# Tuning a minibinder against Nocardia cytidine deaminase

A glycine marks this site on Nocardia cytidine deaminase. It lies in a strand whose backbone is open to pairing with a binder, flanked by helices carrying nonpolar and charged side chains.

Target sequence: MSWRNTTPQPIQDDMDDLLDHALNLAEERLAQRGEFYPFGMAIGASGERKLIGAGTGDAQQAKAMNFEALRSMRTDIRAAAVVVDMVLPETGSNGIEVHIEHSSGLAIGVLEPYTISRGEVHPEPLEGFTAQRLIW

Starting binder: RPRDEAVLALNPGDIEPLPDNRARIRNRDGETRTAPVADVRRSPDGLLIAVFDADGVEFFDFFPR

Predicted starting complex, target first:
């Protein structure tokens, strides 16, 4: 991922921590239920982890509510992610998309294509991309 | 701090303050849950952003689908 070449290690650690925990939770939900609602995750200014959810709405509304919650908290957190379950338009395959931002100004997206068989999640290699800043 | 802090974005009608720093929340199916609440803020779009002293993963399960 090219963003690592210009990013200080503590920021990389925060981004990797959010990514790992976000994917683990999403995969856990997929294994349990075959789907999951959009959710958010954050690292507080002092390093405490927060899990964000939306109390209502369809998936698109829930995604927007998670972003709004994170924006309202941006003075209390140093890094944040929004995680969605999606269908890849080109292939029709499923994927977990993780949008990750750091208060330093970095924003990236990560896609984990996956399949599910008999309650087990089978992830494919991650794909990274530049994302638009939506929180900071 | 053994758990992830739980944060919910809620419509104002889906949360009711209770005594002793608690709140009752309502999910899409009409089910309710009571939890300790540490902070509530109002977003520009009129949502309430509530911070609960509860396990975030378990709280997330209360909002199925």
């Amino acid at each position: 991922m090219s963003w690592r070449n210009t990013t200080p290690q503590p920021i990389q650690d925060d981004m990797d921590d959010l990514l790992d925990h976000a994917l683990n939770l999403a995969e856990e939900r997929l294994a349990q239920r075959g789907e999951f609602y959009p959710f958010g995750m954050a690292i507080g200014a002092s390093g405490e982890r927060k899990l964000i959810g939306a109390g209502t709405g369809d998936a698109q509304q829930a995604k927007a509510m998670n972003f709004e919650a994170l924006r309202s908290m941006r003075t209390d957190i140093r890094a944040a992610a929004v995680v969605v379950d999606m269908v890849l338009p080109e292939t029709g395959s499923n994927g977990i998309e993780v949008h990750i931002e750091h208060s330093s100004g970095l924003a990236i997206g990560v896609l984990e294509p996956y399949t599910i068989s008999r309650g087990e999640v089978h992830p494919e290699p991650l794909e990274g991309f530049t994302a638009q800043r939506l929180i900071w | 701090r053994p758990r992830d802090e739980a944060v919910l974005a809620l419509n104002p009608g889906d949360i009711e303050p209770l005594p002793d720093n608690r709140a009752r929340i309502r999910n899409r199916d009409g089910e309710t849950r009571t939890a300790p609440v540490a902070d509530v803020r109002r977003s520009p779009d009129g949502l309430l952003i509530a911070v609960f002293d509860a396990d975030g993963v378990e709280f997330f399960d209360f909002f199925p689908r």

All structures and binding effects here are computed, not measured in a laboratory. Each step mutates the working design, meaning the best binder so far.

## Step 1: Leu47Lys

Binder strand residue Leu47 rests against target Met65 and Glu68. What does lysine do here?

Prediction: Binding is impaired, so leucine stays. Lysine touches only Met65, and hydrogen bonds elsewhere to target Glu68 and Ser72 disappear, despite new contacts with Gly55 and Thr56. Leucine probably fits this helix surface better.

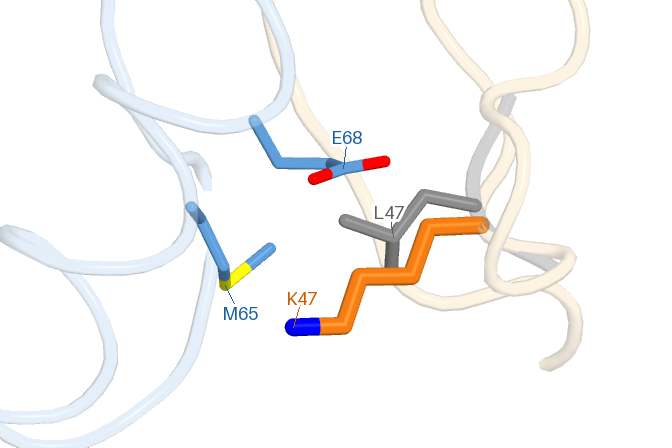
Leu47Lys, with the old side chain gray, the new one orange, and target Met65 and Glu68 blue. Only one of the repeated predictions is pictured each time, with dashes for its possible hydrogen bonds; a bond that most other predictions lack is treated as absent in the text.

## Step 2: Ile49Ser and Asp61Glu

Binder strand residue Ile49 touches target Ala69, while helix residue Asp61 forms salt bridges with target Arg29 and Arg33. How do serine and glutamate compare?

Prediction: The effect is strongly negative, and both are dropped. No reliable binding arrangement emerges. Lost nonpolar packing or an overlong acid could be responsible.

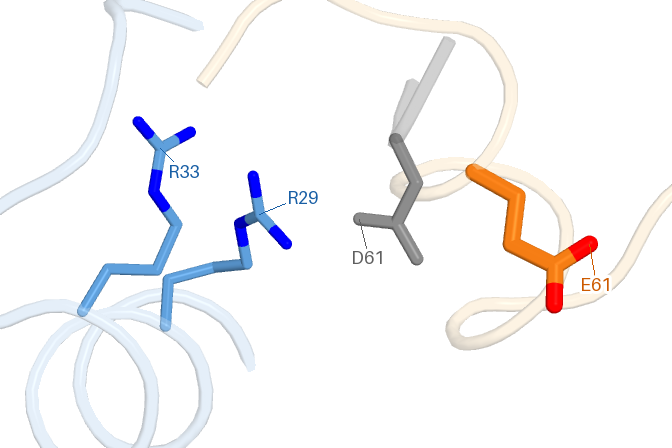
Asp61Glu beside target Arg29 and Arg33.

## Step 3: Ala9Val

Ala9, in the binder's pairing strand, makes backbone hydrogen bonds with target Gly53 and Gly55 and touches Met65. What do two more methyl groups change?

Prediction: Binding improves, and Val9 joins the working design. It keeps those contacts and reaches target Ala54 and Ala69, apparently filling a nonpolar gap between strand and helix. Binder Phe60 also gains contact with target Leu25 and Arg29.

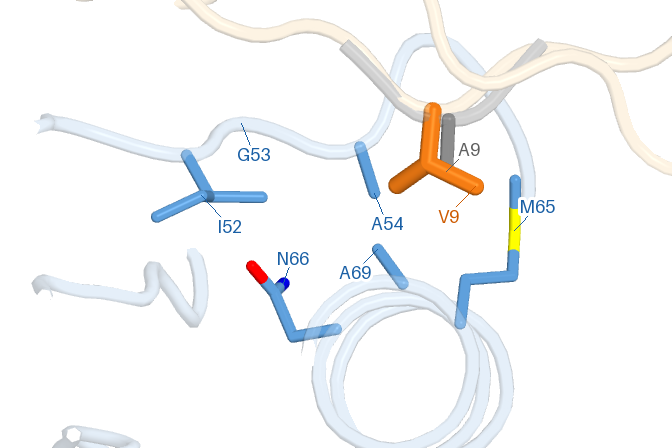
Ala9Val among target Ala54, Met65 and Ala69.

## Step 4: Phe63Ile

Binder helix residue Phe63 lies against target Gly55. Does replacing its ring with isoleucine matter?

Prediction: Binding is essentially unchanged, so Phe63 remains. Isoleucine only grazes target Arg33, Ala54 and Gly55, suggesting that the ring contributes little.

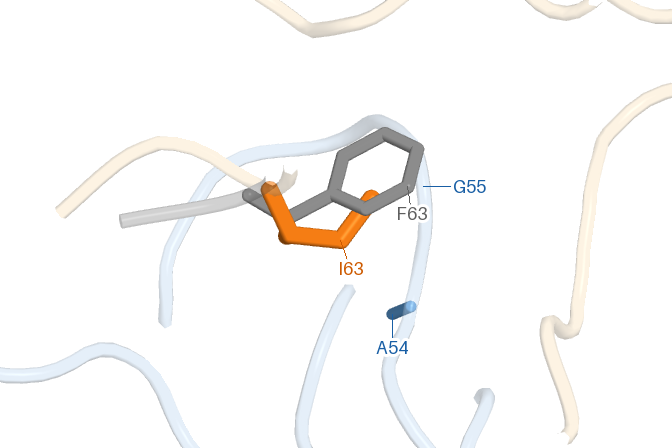
Phe63Ile near target Ala54 and Gly55.

## Step 5: Val9Lys

Binder Val9 nestles against target Ala54, Met65 and Ala69. How does lysine fare there?

Prediction: A much weaker binder is expected, and valine stays. The binder cannot be placed with confidence, plausibly because a long, charged side chain suits this nonpolar space poorly.

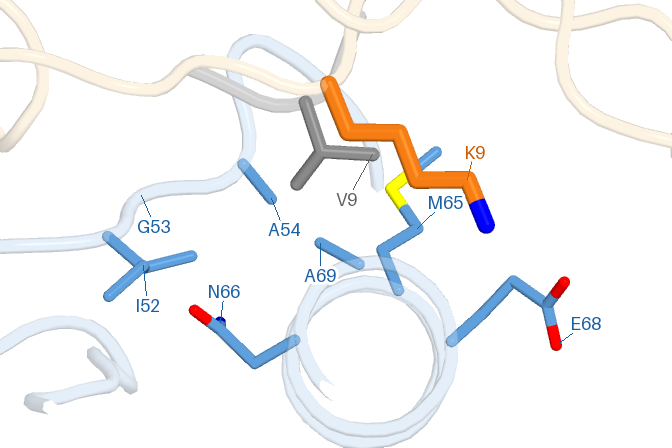
Val9Lys among target Ala54, Met65, Glu68 and Ala69.

## Step 6: Val9Thr and Phe63Ser

Binder Val9 contacts target Ala54, Met65 and Ala69, and binder Phe63 covers target Gly55. What if both side chains carry hydroxyls?

Prediction: Binding is severely impaired, and neither mutation is kept. Thr9 retains its backbone bonds but packs only against Met65, Ser63 has no stable contact, and binder Asp45 releases target Glu68. Added polarity at either position may be the cause.

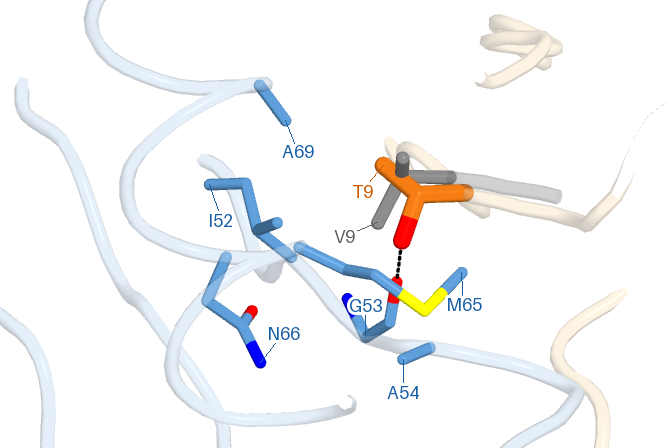
Val9Thr with target Ala54, Met65 and Ala69.

## Step 7: Val9Tyr and Arg41Leu

Binder Val9 sits between target Ala54 and Ala69. Binder strand residue Arg41 bonds to target Ser72's backbone and pairs with Asp76. What follows from tyrosine and leucine?

Prediction: The effect is sharply negative, so the working design stands. No dependable complex forms. Tyrosine may be too bulky, though losing arginine could also matter.

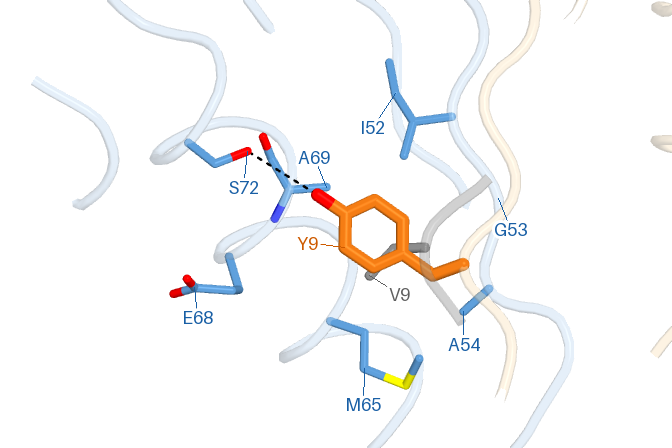
Val9Tyr near target Ala54, Met65, Ala69 and Ser72.

## Step 8: Val9Tyr and Pro64Glu

Binder Val9 meets target Ala54, Met65 and Ala69, while binder loop residue Pro64 brushes target Tyr37. How does tyrosine fare alongside glutamate?

Prediction: This should be a far weaker binder, and it is discarded. Tyr9 trades target Ala54 for Glu68, which loses hydrogen bonds to binder Ser43 and Asp45. Glu64 pairs with target Arg33. Both tyrosine variants are consistent with crowding, although neither isolates it.

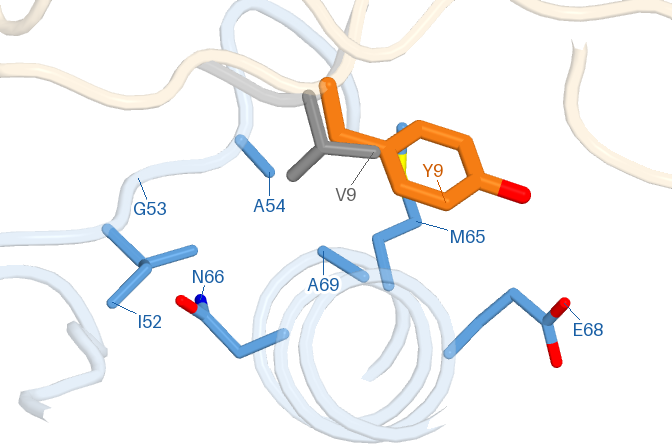
Val9Tyr beside target Met65, Glu68 and Ala69.

## Step 9: Leu47Pro

Binder Leu47 leans on target Met65 and Glu68. What happens with proline?

Prediction: Binding suffers greatly, so leucine is retained. Proline touches only Met65, binder Val9 loses target Ala54 and Ala69, and binder Asp45 loses its bond to target Glu68. Lacking an amide hydrogen, proline probably distorts its strand and shifts nearby contacts.

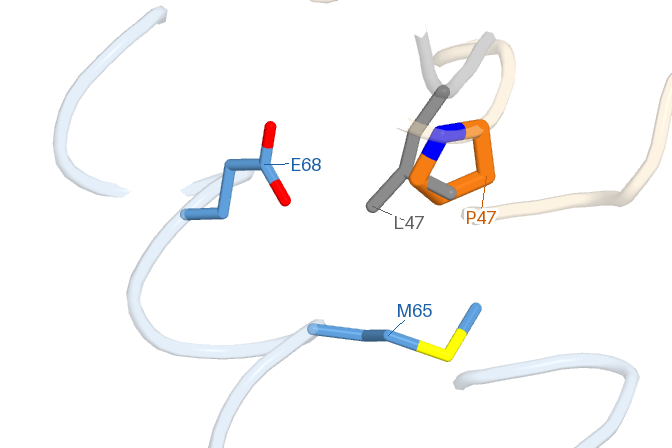
Leu47Pro facing target Met65 and Glu68.

## Step 10: Glu5Phe and Val7Phe

Both binder residues pair with the target strand. Glu5 also forms a salt bridge with target Lys50, and Val7 touches target Ile52 and Met73. What do two aromatic rings do?

Prediction: Their effect is strongly negative, and both are rejected. The binder's placement becomes uncertain, perhaps because one or both rings obstruct strand pairing.

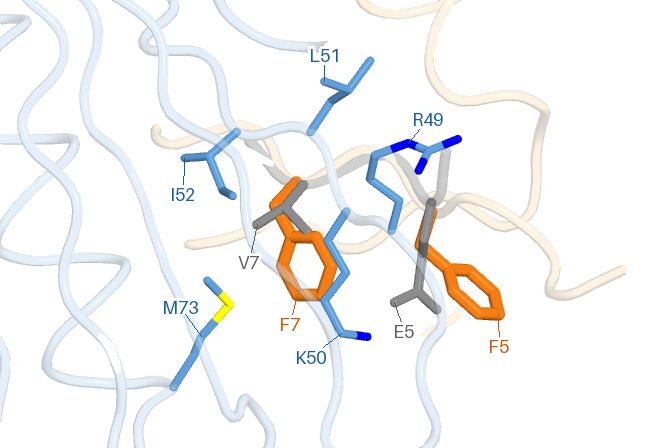
Glu5Phe and Val7Phe along target Lys50, Ile52 and Met73.

## Step 11: Arg26Gln and Pro64Gln

Binder strand residue Arg26 skims target Gly55, as binder Pro64 does target Tyr37. How do two glutamines compare?

Prediction: Weaker binding is expected, and neither carries forward. Gln26 makes no lasting contact, while Gln64 touches Tyr37 and bonds to the backbone of target Pro38 and Ala54. Binder Val9 loses its backbone bond to Gly55, which may outweigh the gains.

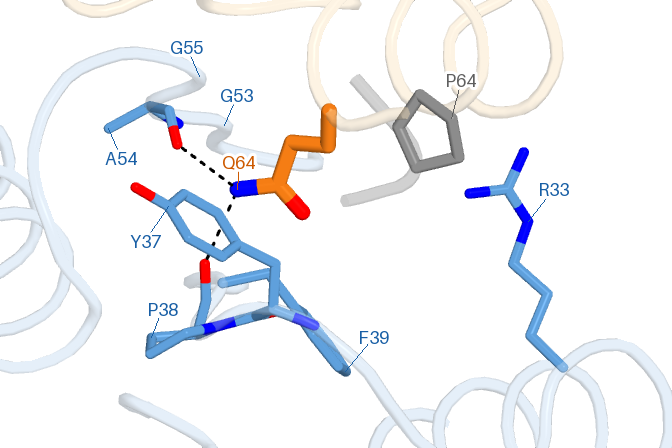
Pro64Gln near target Tyr37, Pro38 and Ala54.

## Step 12: Glu5Lys and Val57Leu

Binder Glu5 pairs with target Lys50 but lies near the like-charged Glu48. Binder helix residue Val57 scarcely reaches target Arg29 and Leu51. What comes of reversing one charge and lengthening the other side chain?

Prediction: The effect is positive, and both enter the working design. Lys5 gives up Lys50, keeps its backbone bonds and rests against Glu48, while Leu57 packs against Leu51. Relieved repulsion, better nonpolar contact or both could explain the gain.

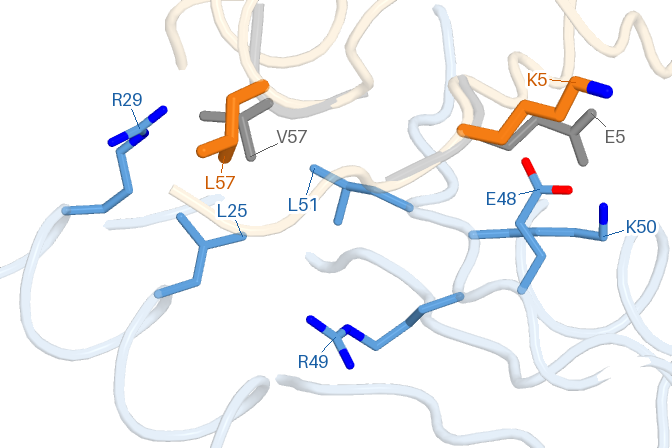
Glu5Lys and Val57Leu with target Glu48, Lys50 and Leu51.

## Step 13: Asp4Glu

Binder loop residue Asp4 forms a salt bridge with target Arg49. Does a longer acid make a difference?

Prediction: The effect is neutral, and Asp4 stays. Glutamate makes the same bridge, so either length seems to reach.

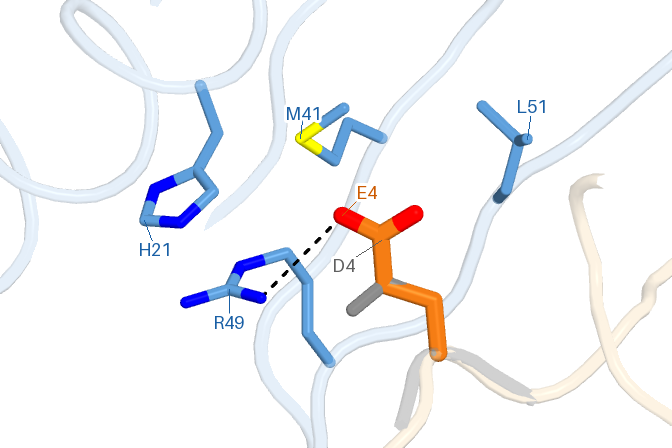
Asp4Glu near target Arg49 and Leu51.

## Step 14: Ser43Thr

Binder strand residue Ser43 hydrogen-bonds to target Glu68. What does threonine change?

Prediction: Binding holds about level, so serine remains. Threonine's hydroxyl probably serves equally well, since the bond persists. Elsewhere, a bond to target Tyr37 appears and packing against Ser72 is lost.

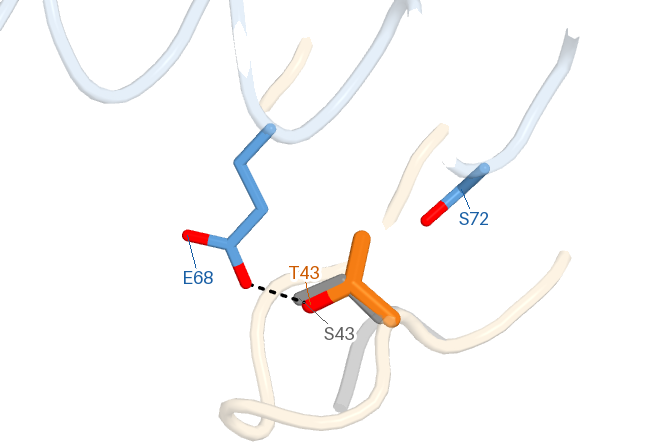
Ser43Thr beside target Glu68 and Ser72.

## Step 15: Arg3Ser

Binder loop residue Arg3 only brushes target Arg49. What if it shrinks to serine?

Prediction: Little changes, and Arg3 is retained. Serine's contact is equally faint, suggesting a peripheral position.

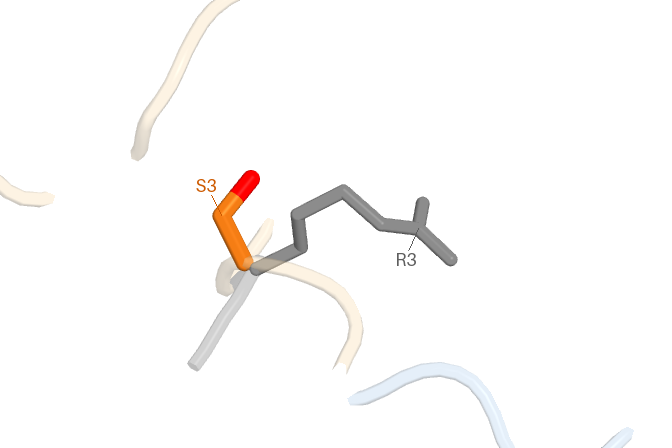
Arg3Ser, with no target residue close enough to show.

## Step 16: Arg41Gln and Phe63Leu

Binder Arg41 engages target Ser72 and Asp76, and binder Phe63 touches target Gly55. How do glutamine and leucine perform?

Prediction: A stronger binder is expected, and both are adopted. Gln41 merely grazes Ser72, while Leu63 spreads across target Gly53, Ala54 and Gly55. Binder Leu8 eases off Gly53. Leu63 may fit this flat stretch better, but neither mutation is tested alone.

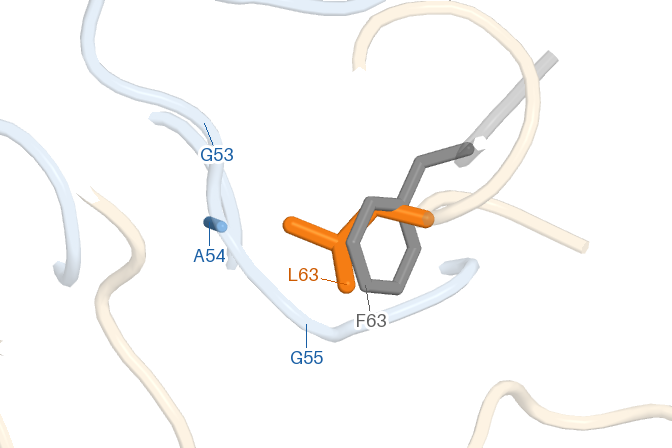
Phe63Leu over target Gly53, Ala54 and Gly55.

## Step 17: Asp4Glu and Leu8Ile

Binder Asp4 now contacts target Arg49, Lys50 and Leu51, while Leu8, in the pairing strand, skims target Gly53. What do glutamate and isoleucine do together?

Prediction: They greatly impair binding and are dropped. Glu4 keeps only Arg49, Ile8 grazes target Gly53 and Gly55, and binder Leu57 loses target Leu51. Asp4Glu was neutral in an earlier design, which casts suspicion on Leu8Ile or the combination, but the contacts do not clearly explain so large a loss.

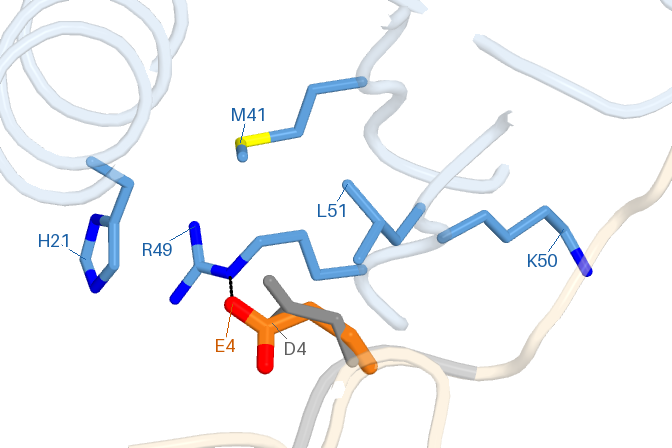
Asp4Glu beside target Arg49, Lys50 and Leu51.

## The resulting design

The best design comes from step 16 and carries Glu5Lys, Ala9Val, Arg41Gln, Val57Leu and Phe63Leu. It is predicted to bind far better than the starting binder.

Final sequence: RPRDKAVLVLNPGDIEPLPDNRARIRNRDGETRTAPVADVQRSPDGLLIAVFDADGLEFFDFLPR

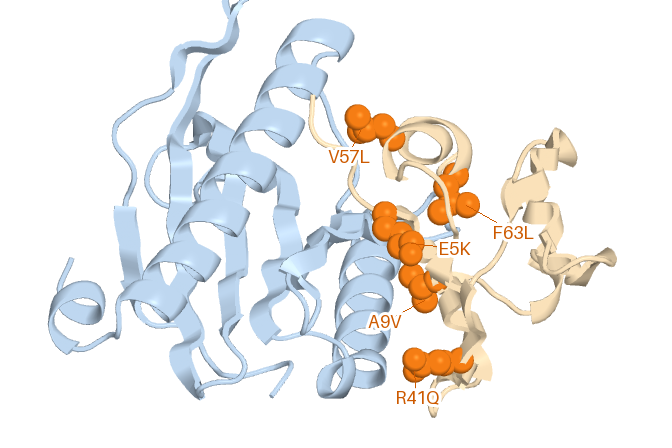
The final complex, with the target pale blue, the binder pale orange and mutated side chains as orange spheres.

## What this target wants

The predictions favor a binder strand whose positions 5, 7 and 9 pair with the backbone of target Arg49, Leu51, Gly53 and Gly55. Compact nonpolar side chains suit binder positions 7 and 9, with Val9 the only gain traced to a single mutation. Binder Asp4 and Lys5 complement the charges of target Arg49 and Glu48.

On one flank, binder Leu47 and Ile49 give the target helix around Met65 and Ala69 nonpolar partners, while a hydroxyl at binder position 43 bonds to target Glu68. On the other, binder Leu57, Phe60 and Leu63 cover target Leu25, Phe39, Leu51 and the glycine stretch, and binder Asp61 pairs with target Arg29 and Arg33.

The predictions disfavor lysine at binder position 9 and lysine or proline at 47. Paired mutations also caution, less conclusively, against aromatic rings at 5, 7 or 9, small polar residues at 9 or 49, and isoleucine at 8.